Reading a nanobody interface on a Sel1 repeat family protein

The target is a Sel1 repeat family protein from Rheinheimera, and the sequence may cover only one domain of it. The binder is a nanobody, a single antibody domain that binds mainly through three loops, CDR1, CDR2 and CDR3.

Target sequence: MKMLMTLTAVLLSSQVFASAPEEVVIKDFEYTNKYELALRQTKHSDKGKAFPVLLEYAKYGEKLAQYMVGTFYLSGIGTEANPTEGLIWIGTALEQRTAEWQRTYDNITAKLPDDQKAMLNDLVKKRIELYGVQAQKMSCRNEAAVMGSNKRYHVCTKIRDGAQRVTVVKYPNS
Starting nanobody: QVQLVETGGGLVQPGGSLRLSCTASGFKSGNYVMTWYRQAPGKQRELVAVIEAIGDSANYTDSVRGRFTISRDNTKNMVYLQMNSLKPEDTAVYYCNVFLGKSWGQGTQVTVSS

Backbone model:
Amino acid sequence: MKMLMTLTAVLLSSQVFASAPEEVVIKDFEYTNKYELALRQTKHSDKGKAFPVLLEYAKYGEKLAQYMVGTFYLSGIGTEANPTEGLIWIGTALEQRTAEWQRTYDNITAKLPDDQKAMLNDLVKKRIELYGVQAQKMSCRNEAAVMGSNKRYHVCTKIRDGAQRVTVVKYPNS
Amino acid sequence: QVQLVETGGGLVQPGGSLRLSCTASGFKSGNYVMTWYRQAPGKQRELVAVIEAIGDSANYTDSVRGRFTISRDNTKNMVYLQMNSLKPEDTAVYYCNVFLGKSWGQGTQVTVSS
């Protein structure tokens, strides 16, 4: 008779969140419609209702969603106020290098002690590893504001495949 | 009423270990970036370690990296600091807080002395 306890119940459930991130493919139409609906909701007086979908799209890498979620966290719109989480999302959105967003971030962070600024920068870098341009399969480019203009915008967008689909990367414990 | 209660400090020899605990009440600490700070006599309070709300990722200042470990138990609304390989320069009152937070507990004294 073996003395094996068959069960080395390597526990599981808790350890499952160590699994690899999941790539999910979404038709462009479905991806865009849900996002545009949330963006339209932000034009209404009850704009906080958009927060859950904006947060979803912030996690998909959308830079405007990251900036808006960050500002909602700062002000407690659609969520309990959380200034640190707000700054981390705004810092993440700054991969797009949008001048107005940079001014917002600089104004808020200008008076932080150096050790807190450095730690915030590290938190932003770690957020970018999950929800940044490379992690969420986006590309960035300079676009002219209007035809023939020397004014250019740096913009980051999701890559579409040949079947008009986008890929998002989900993390099980996020 | 937001409250933070730090425990687990004490006197320890160089090279020793201590585990600090932070009990949060009046808010769900799991929704926030939580931190440990320390303040030595006559010094400014300084940041030691942070743990993110998303993914529980941790960061440390260079002086403690590799020796200290921040962790949390959200079901108990608690944050921990495991301190190993303690040095005399780690002597301070240790505080937990929300990162960039303004409400402070009493702290817990850590003394590393031969």

Residues are numbered sequentially along each chain as shown. The structures and the changes in binding described here are a model's predictions, not laboratory measurements.

The site on the target is mostly helical. Met119, Leu120 and Leu123 give it a greasy center, with Thr84 and Gln116 close by. Charged residues surround this patch: Glu80, Glu85, Asp115 and Asp122 are acidic, Lys126 and Arg127 basic. In the starting model, the nanobody's Phe99 (CDR3) covers the center and Leu100 sits beside it. Tyr32 (CDR1) reaches Glu80 and Asn82, while CDR2 lies along Met119, Leu123, Lys126 and Arg127.

What happens if the nanobody takes Tyr32→Leu + Phe99→Ile + Leu100→His? Tyr32 hydrogen-bonds to the target's Glu80 and rests on Asn82, Phe99 covers the greasy center, and Leu100 touches Leu112 and Gln116. This mutant is a far poorer predicted binder, so the starting sequence remains the working design. The model no longer settles on a trustworthy placement, so there are no new contacts to read. One likely factor is that leucine's side chain cannot hydrogen-bond to Glu80 as tyrosine does, though the three substitutions are not separated.

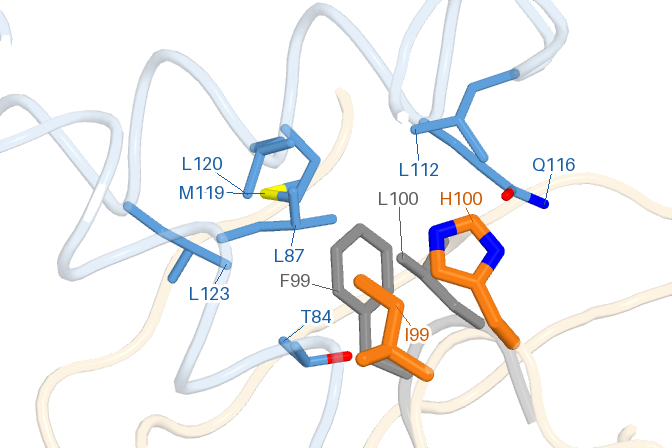
Phe99→Ile and Leu100→His laid onto the earlier design's pose, with old side chains gray, new ones orange, and target residues Thr84, Leu87, Leu112, Gln116, Met119, Leu120 and Leu123 blue. The close-ups each come from a single predicted structure, whose polar contacts are dashed; the text goes by what most predictions agree on, which may be fewer bonds.

Can CDR1 and CDR2 take Asn31→Lys + Ile54→Tyr? Asn31 bonds through its backbone to the target's Asn82, and Ile54 only grazes a group that includes Glu85, Arg127 and Tyr131. The pair is predicted to diminish binding, and neither substitution is kept. Lys31 preserves the backbone bond, while Tyr54 finds no lasting partner. Such small changes in contact do not really explain the result.

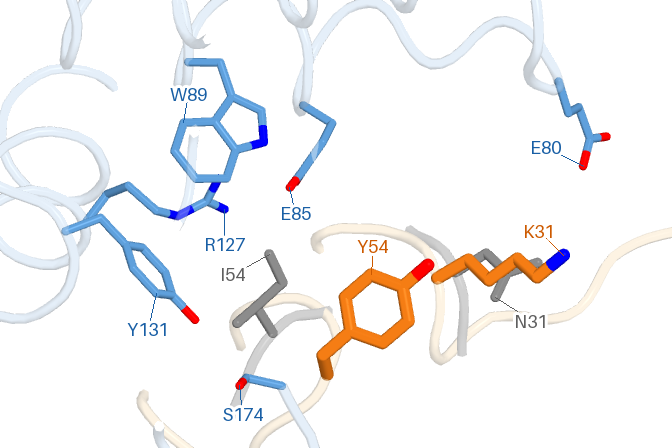
Ile54→Tyr and Asn31→Lys, shown with target residues Glu80, Glu85, Trp89, Arg127, Tyr131 and Ser174.

Now consider Lys28→Thr + Gly55→Arg. Lys28, in CDR1, has no lasting contact with the target, and Gly55, in CDR2, just brushes Asn173. Does the pair help? Yes: it is predicted to boost binding, and both substitutions join the working design. Thr28 now hydrogen-bonds to the target's Glu80 through both backbone and side chain, and Ile54 settles against Arg127. Arg55 makes only loose contacts, around Leu130 and Tyr171. The small, polar threonine probably suits Glu80, but the model does not show how much each substitution contributes.

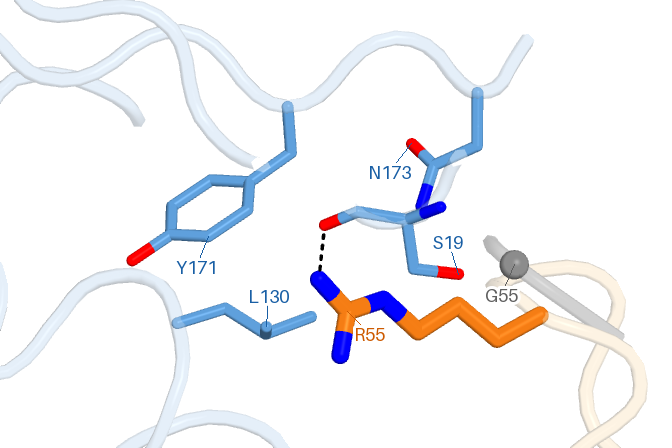
Gly55→Arg, shown with target residues Ser19, Leu130, Tyr171 and Asn173.

Would a more modest change in CDR3, Phe99→Tyr + Leu100→Ala, be tolerated? Phe99 still covers Met119, Leu120 and Leu123, and Leu100 still touches Leu112 and Gln116. Predicted binding falls sharply, and the working design stands. Again the model gives no reliable placement. Tyrosine is phenylalanine plus a polar hydroxyl, which may be unwelcome in so greasy a spot; the shorter Ala100 could also contribute.

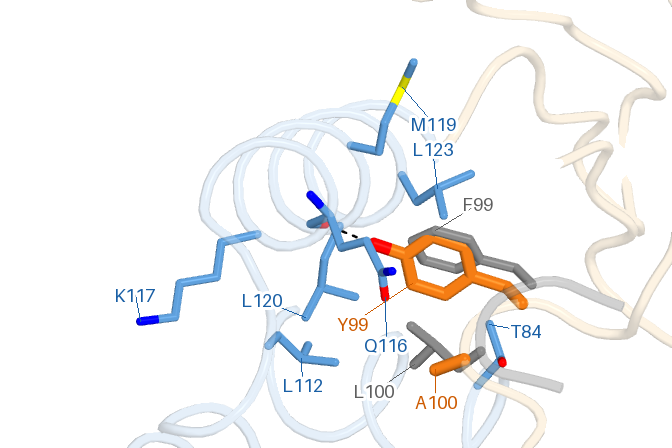
Phe99→Tyr and Leu100→Ala, shown with target residues Thr84, Leu112, Gln116, Lys117, Met119, Leu120 and Leu123.

What about Phe99→Arg + Leu100→Phe, which puts a charge at 99 and moves the aromatic ring to 100? The old residues have the same partners as before. The mutant is a much poorer predicted binder and is set aside, with no dependable pose. A positive charge is probably a bad match for the target's Met119, Leu120 and Leu123, and Phe100 evidently does not make up for it.

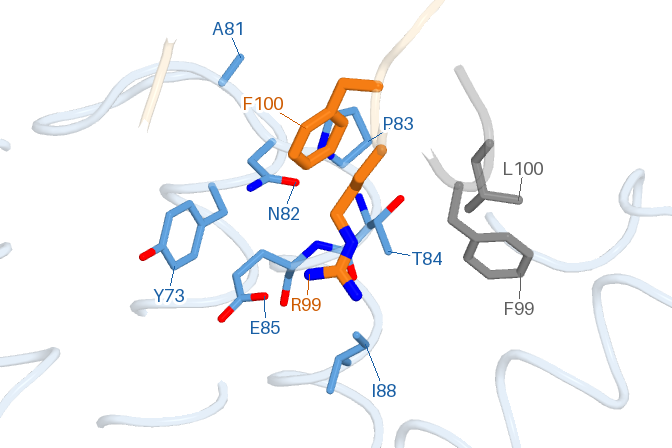
Phe99→Arg and Leu100→Phe laid onto the earlier design's pose, with target residues Tyr73, Ala81, Asn82, Pro83, Thr84, Glu85 and Ile88.

Does CDR2 need its side chains at 54 and 57? Try Ile54→Ser + Ser57→Gly. Ile54 leans on the target's Arg127, and Ser57 hydrogen-bonds to Lys126. The answer is a large predicted loss, so the working design is unchanged. Neither new residue keeps a lasting contact, and the salt bridge from the nanobody's Glu52 to Arg127 disappears too. Both replacements have less side chain to offer, which probably loosens this edge of the interface.

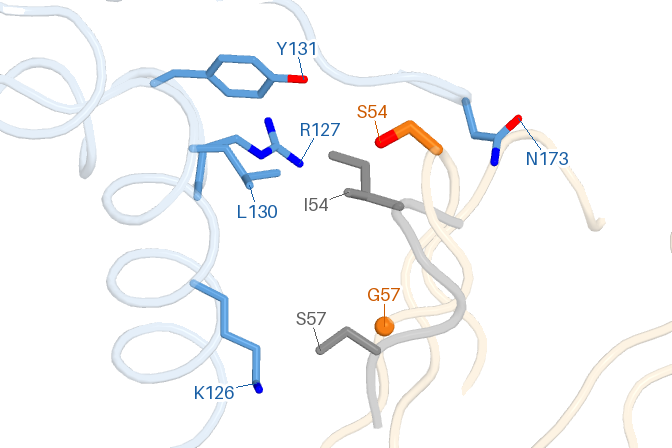
Ile54→Ser and Ser57→Gly, shown with target residues Lys126, Arg127, Leu130, Tyr131 and Asn173.

Could larger side chains do better, as in Tyr32→Trp + Ser57→Val? Tyr32 bonds to the target's Glu80 and lies on Asn82; Ser57 bonds to Lys126. This mutant is a poorer predicted binder and is not adopted. Yet the contacts look richer: Trp32 keeps the bond to Glu80 and spreads over Ala81 as well, Ser29 gains bonds to Glu80, and Val57 rests on Lys126. The contacts do not explain the drop, a reminder that more touching need not mean stronger predicted binding.

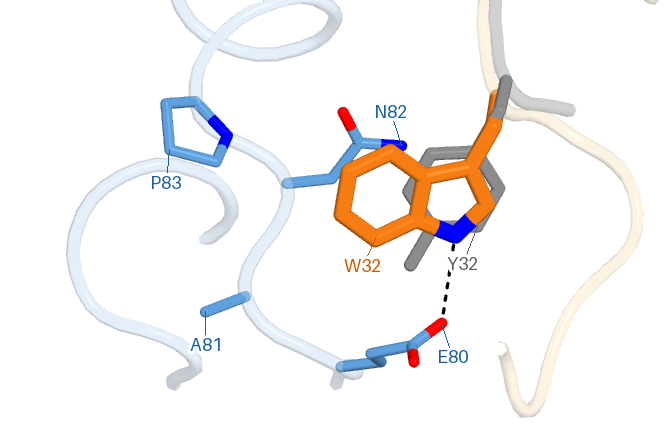
Tyr32→Trp, shown with target residues Glu80, Ala81, Asn82 and Pro83.

How does the working design respond to Thr28→Tyr + Asn31→Gln + Phe99→Ser? Thr28 holds Glu80, Asn31 bonds to Tyr73 and Asn82, and Phe99 fills the greasy center. Predicted binding is greatly diminished, the pose cannot be trusted, and all three substitutions are dropped. Serine is small and polar, so it probably cannot replace phenylalanine against Met119 and the leucines, though the other two changes may also do harm.

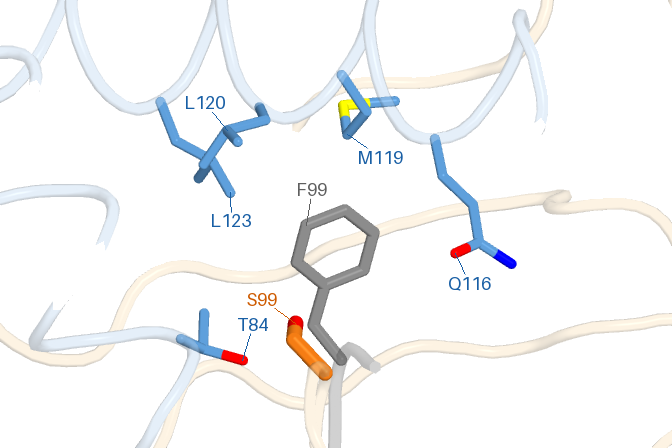
Phe99→Ser laid onto the earlier design's pose, with target residues Thr84, Gln116, Met119, Leu120 and Leu123.

Next comes Ala53→Asn + Ile54→Val + Leu100→Val. Ala53 has no lasting contact, Ile54 leans on the target's Arg127, and Leu100 touches Leu112 and Gln116. Is the trio an improvement? It is a better predicted binder, and all three are carried forward. Asn53 hydrogen-bonds to both Glu85 and Arg127, a sensible role for a polar side chain between charged residues. Val54 shifts to Ser174, and Val100 meets Thr84 with a backbone bond and side-chain contact. Phe99's backbone bond moves from Thr84 to Gln116, which Tyr37 now bonds as well. The credit belongs to the group.

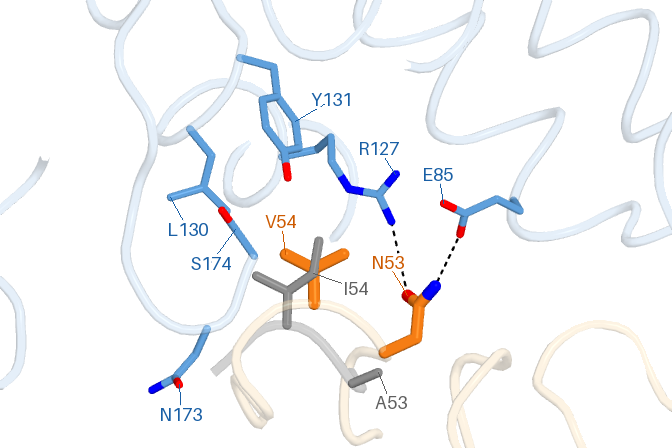
Ile54→Val and Ala53→Asn, shown with target residues Glu85, Arg127, Leu130, Tyr131, Asn173 and Ser174.

Can another greasy residue stand in at 99, as in Ser57→Thr + Phe99→Met? Ser57 bonds to the target's Lys126, and Phe99 spans Thr84, Gln116, Met119, Leu120 and Leu123. Predicted binding is essentially level, so the working design stays put. Met99 keeps Thr84 and the two leucines but loses Gln116 and Met119, while Thr57 rests on Lys126. Tyr32 also bonds to the backbone of Ala81, and Val100 reaches Pro83. Methionine's greasy character probably preserves part of phenylalanine's role.

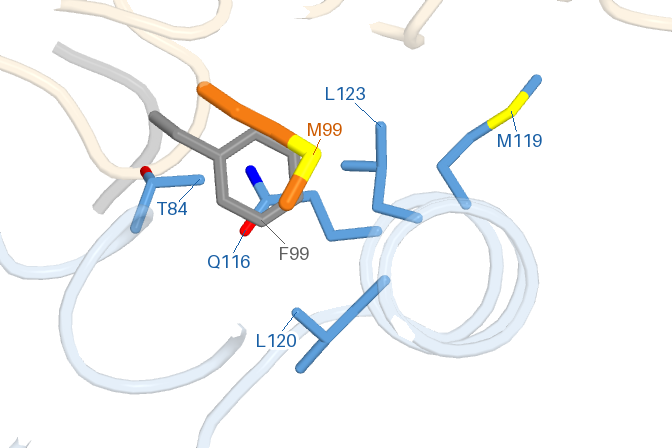
Phe99→Met, shown with target residues Thr84, Gln116, Met119, Leu120 and Leu123.

Suppose Ser57→Thr is paired instead with Asn59→Ile. Asn59, in CDR2, touches the target's Met119 and hydrogen-bonds to Asp122. Is giving up that bond worthwhile? The pair is predicted to boost binding, and both substitutions enter the working design. Ile59 lies against Met119, Asp122 and Leu123, and Thr57 rests on Lys126, although Val54 loses Ser174. Greasy isoleucine probably suits Met119 and Leu123 better than polar asparagine does, but the pair is not separated here.

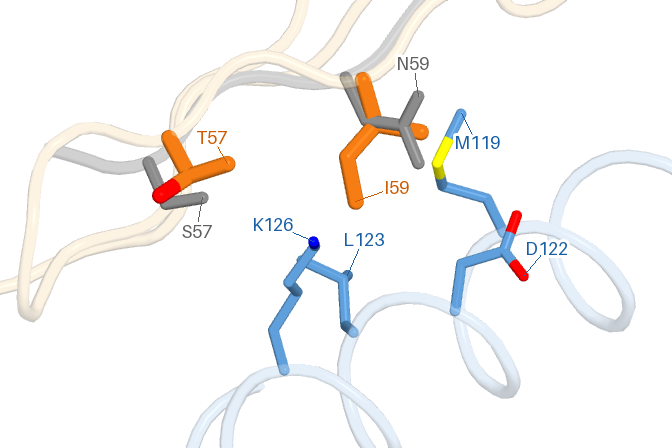
Asn59→Ile and Ser57→Thr, shown with target residues Met119, Asp122, Leu123 and Lys126.

Would a bigger greasy residue at 59 go further, in Val33→Asn + Ile59→Phe? Val33, in CDR1, touches the target's Thr84 and Leu123; Ile59 has the contacts just described. The mutant is predicted to bind far more weakly, and the working design holds. Phe59 keeps its neighbors and adds Lys126, but Asn33 loses Leu123. Polar asparagine is probably a poor partner for that leucine, though Phe59 may share the blame.

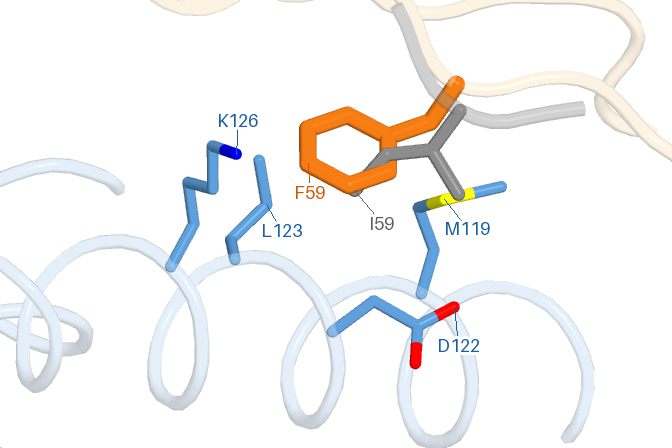
Ile59→Phe, shown with target residues Met119, Asp122, Leu123 and Lys126.

What do two tyrosines do, in Thr57→Tyr + Phe99→Tyr? Thr57 rests on the target's Lys126, and Phe99 covers the center while its backbone bonds to Gln116. Predicted binding drops steeply, and neither tyrosine is kept. Tyr57 still lies on Lys126. Tyr99 uses its side chain to bond the backbone of Gln116, but loses Leu120 and Leu123. The added polar hydroxyl probably costs greasy contact at the center.

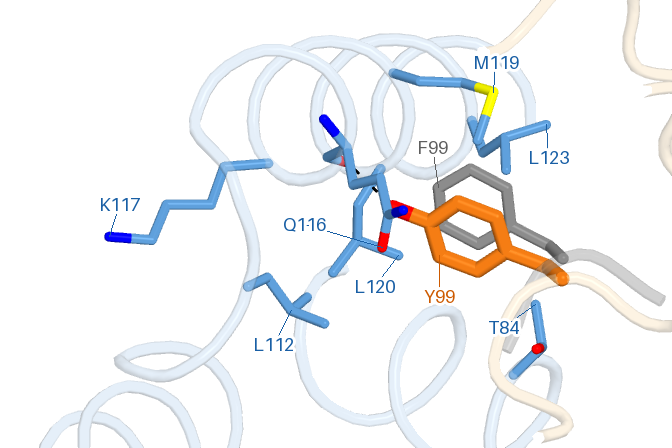
Phe99→Tyr, shown with target residues Thr84, Leu112, Gln116, Lys117, Met119, Leu120 and Leu123.

And if Phe99→Tyr comes with Ile59→Pro? Ile59 covers Met119, Asp122 and Leu123, next to the area Phe99 fills. This, too, is a much poorer predicted binder, without a dependable pose, and the working design is kept. Tyrosine's hydroxyl again looks unsuited to the center, while the rigid proline may add a problem of its own.

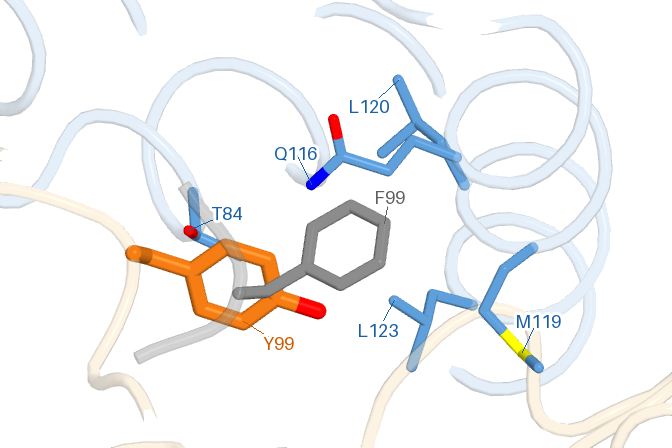
Phe99→Tyr laid onto the earlier design's pose, with target residues Thr84, Gln116, Met119, Leu120 and Leu123.

Finally, does more aromatic surface in CDR2 pay off, in Arg55→Trp + Ile59→Phe? Arg55 rests on the target's Leu130, and Ile59 on Met119, Asp122 and Leu123. The mutant is predicted to diminish binding, and both substitutions are rejected. Trp55 touches Lys126, Leu130 and Tyr171, Phe59 adds Lys126, and Val50 gains Leu123. Contacts increase while predicted binding falls, so they do not account for the result.

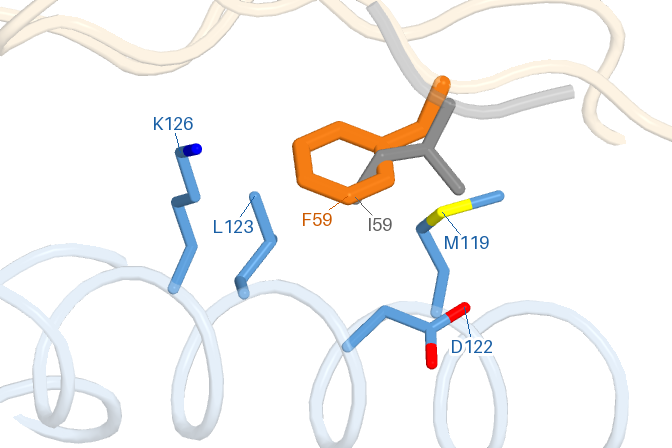
Ile59→Phe, shown with target residues Met119, Asp122, Leu123 and Lys126.

The overall best is therefore the working design with Lys28→Thr, Gly55→Arg, Ala53→Asn, Ile54→Val, Leu100→Val, Ser57→Thr and Asn59→Ile. It is a far better predicted binder than the start, and its modelled interface is confident.

Best design: QVQLVETGGGLVQPGGSLRLSCTASGFTSGNYVMTWYRQAPGKQRELVAVIENVRDTAIYTDSVRGRFTISRDNTKNMVYLQMNSLKPEDTAVYYCNVFVGKSWGQGTQVTVSS

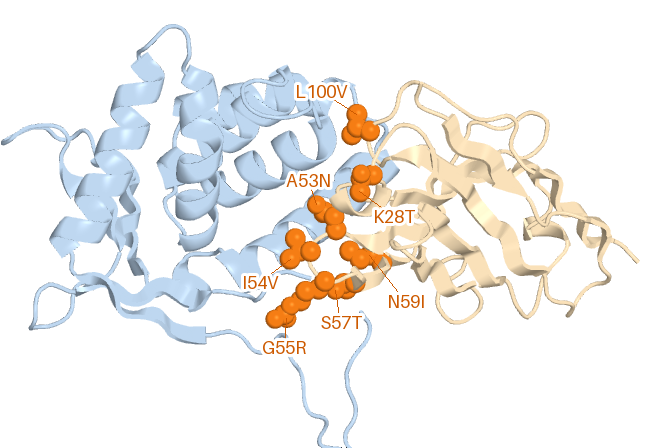
The whole complex, with the target pale blue, the nanobody pale orange, and the side chains that differ from the start shown as orange spheres.

What does this target want from a binder? The predictions favor a large greasy residue at 99, over Met119, Leu120 and Leu123. Phenylalanine is the safest choice and methionine roughly holds level, while every mutant with isoleucine, tyrosine, serine or arginine there fares much worse, always alongside other changes. At 59, isoleucine looks best; phenylalanine and proline appear only in poorer mutants. Valine suits 33 and, as part of a successful group, 100.

Around that center, the predictions favor polar side chains that meet the charged rim: Tyr32 and Thr28 near Glu80, and Asn53 between Glu85 and Arg127. At 57, beside Lys126, threonine is well tolerated, whereas glycine, valine and tyrosine occur only in losing combinations. Arg55 is preferable to tryptophan as far as the paired test can tell. What to avoid is charge or added polarity at the greasy center, loss of side chains along CDR2, and bulk added merely to gain contacts. Because the substitutions were always tested in groups, most of these lessons are leanings, not proofs.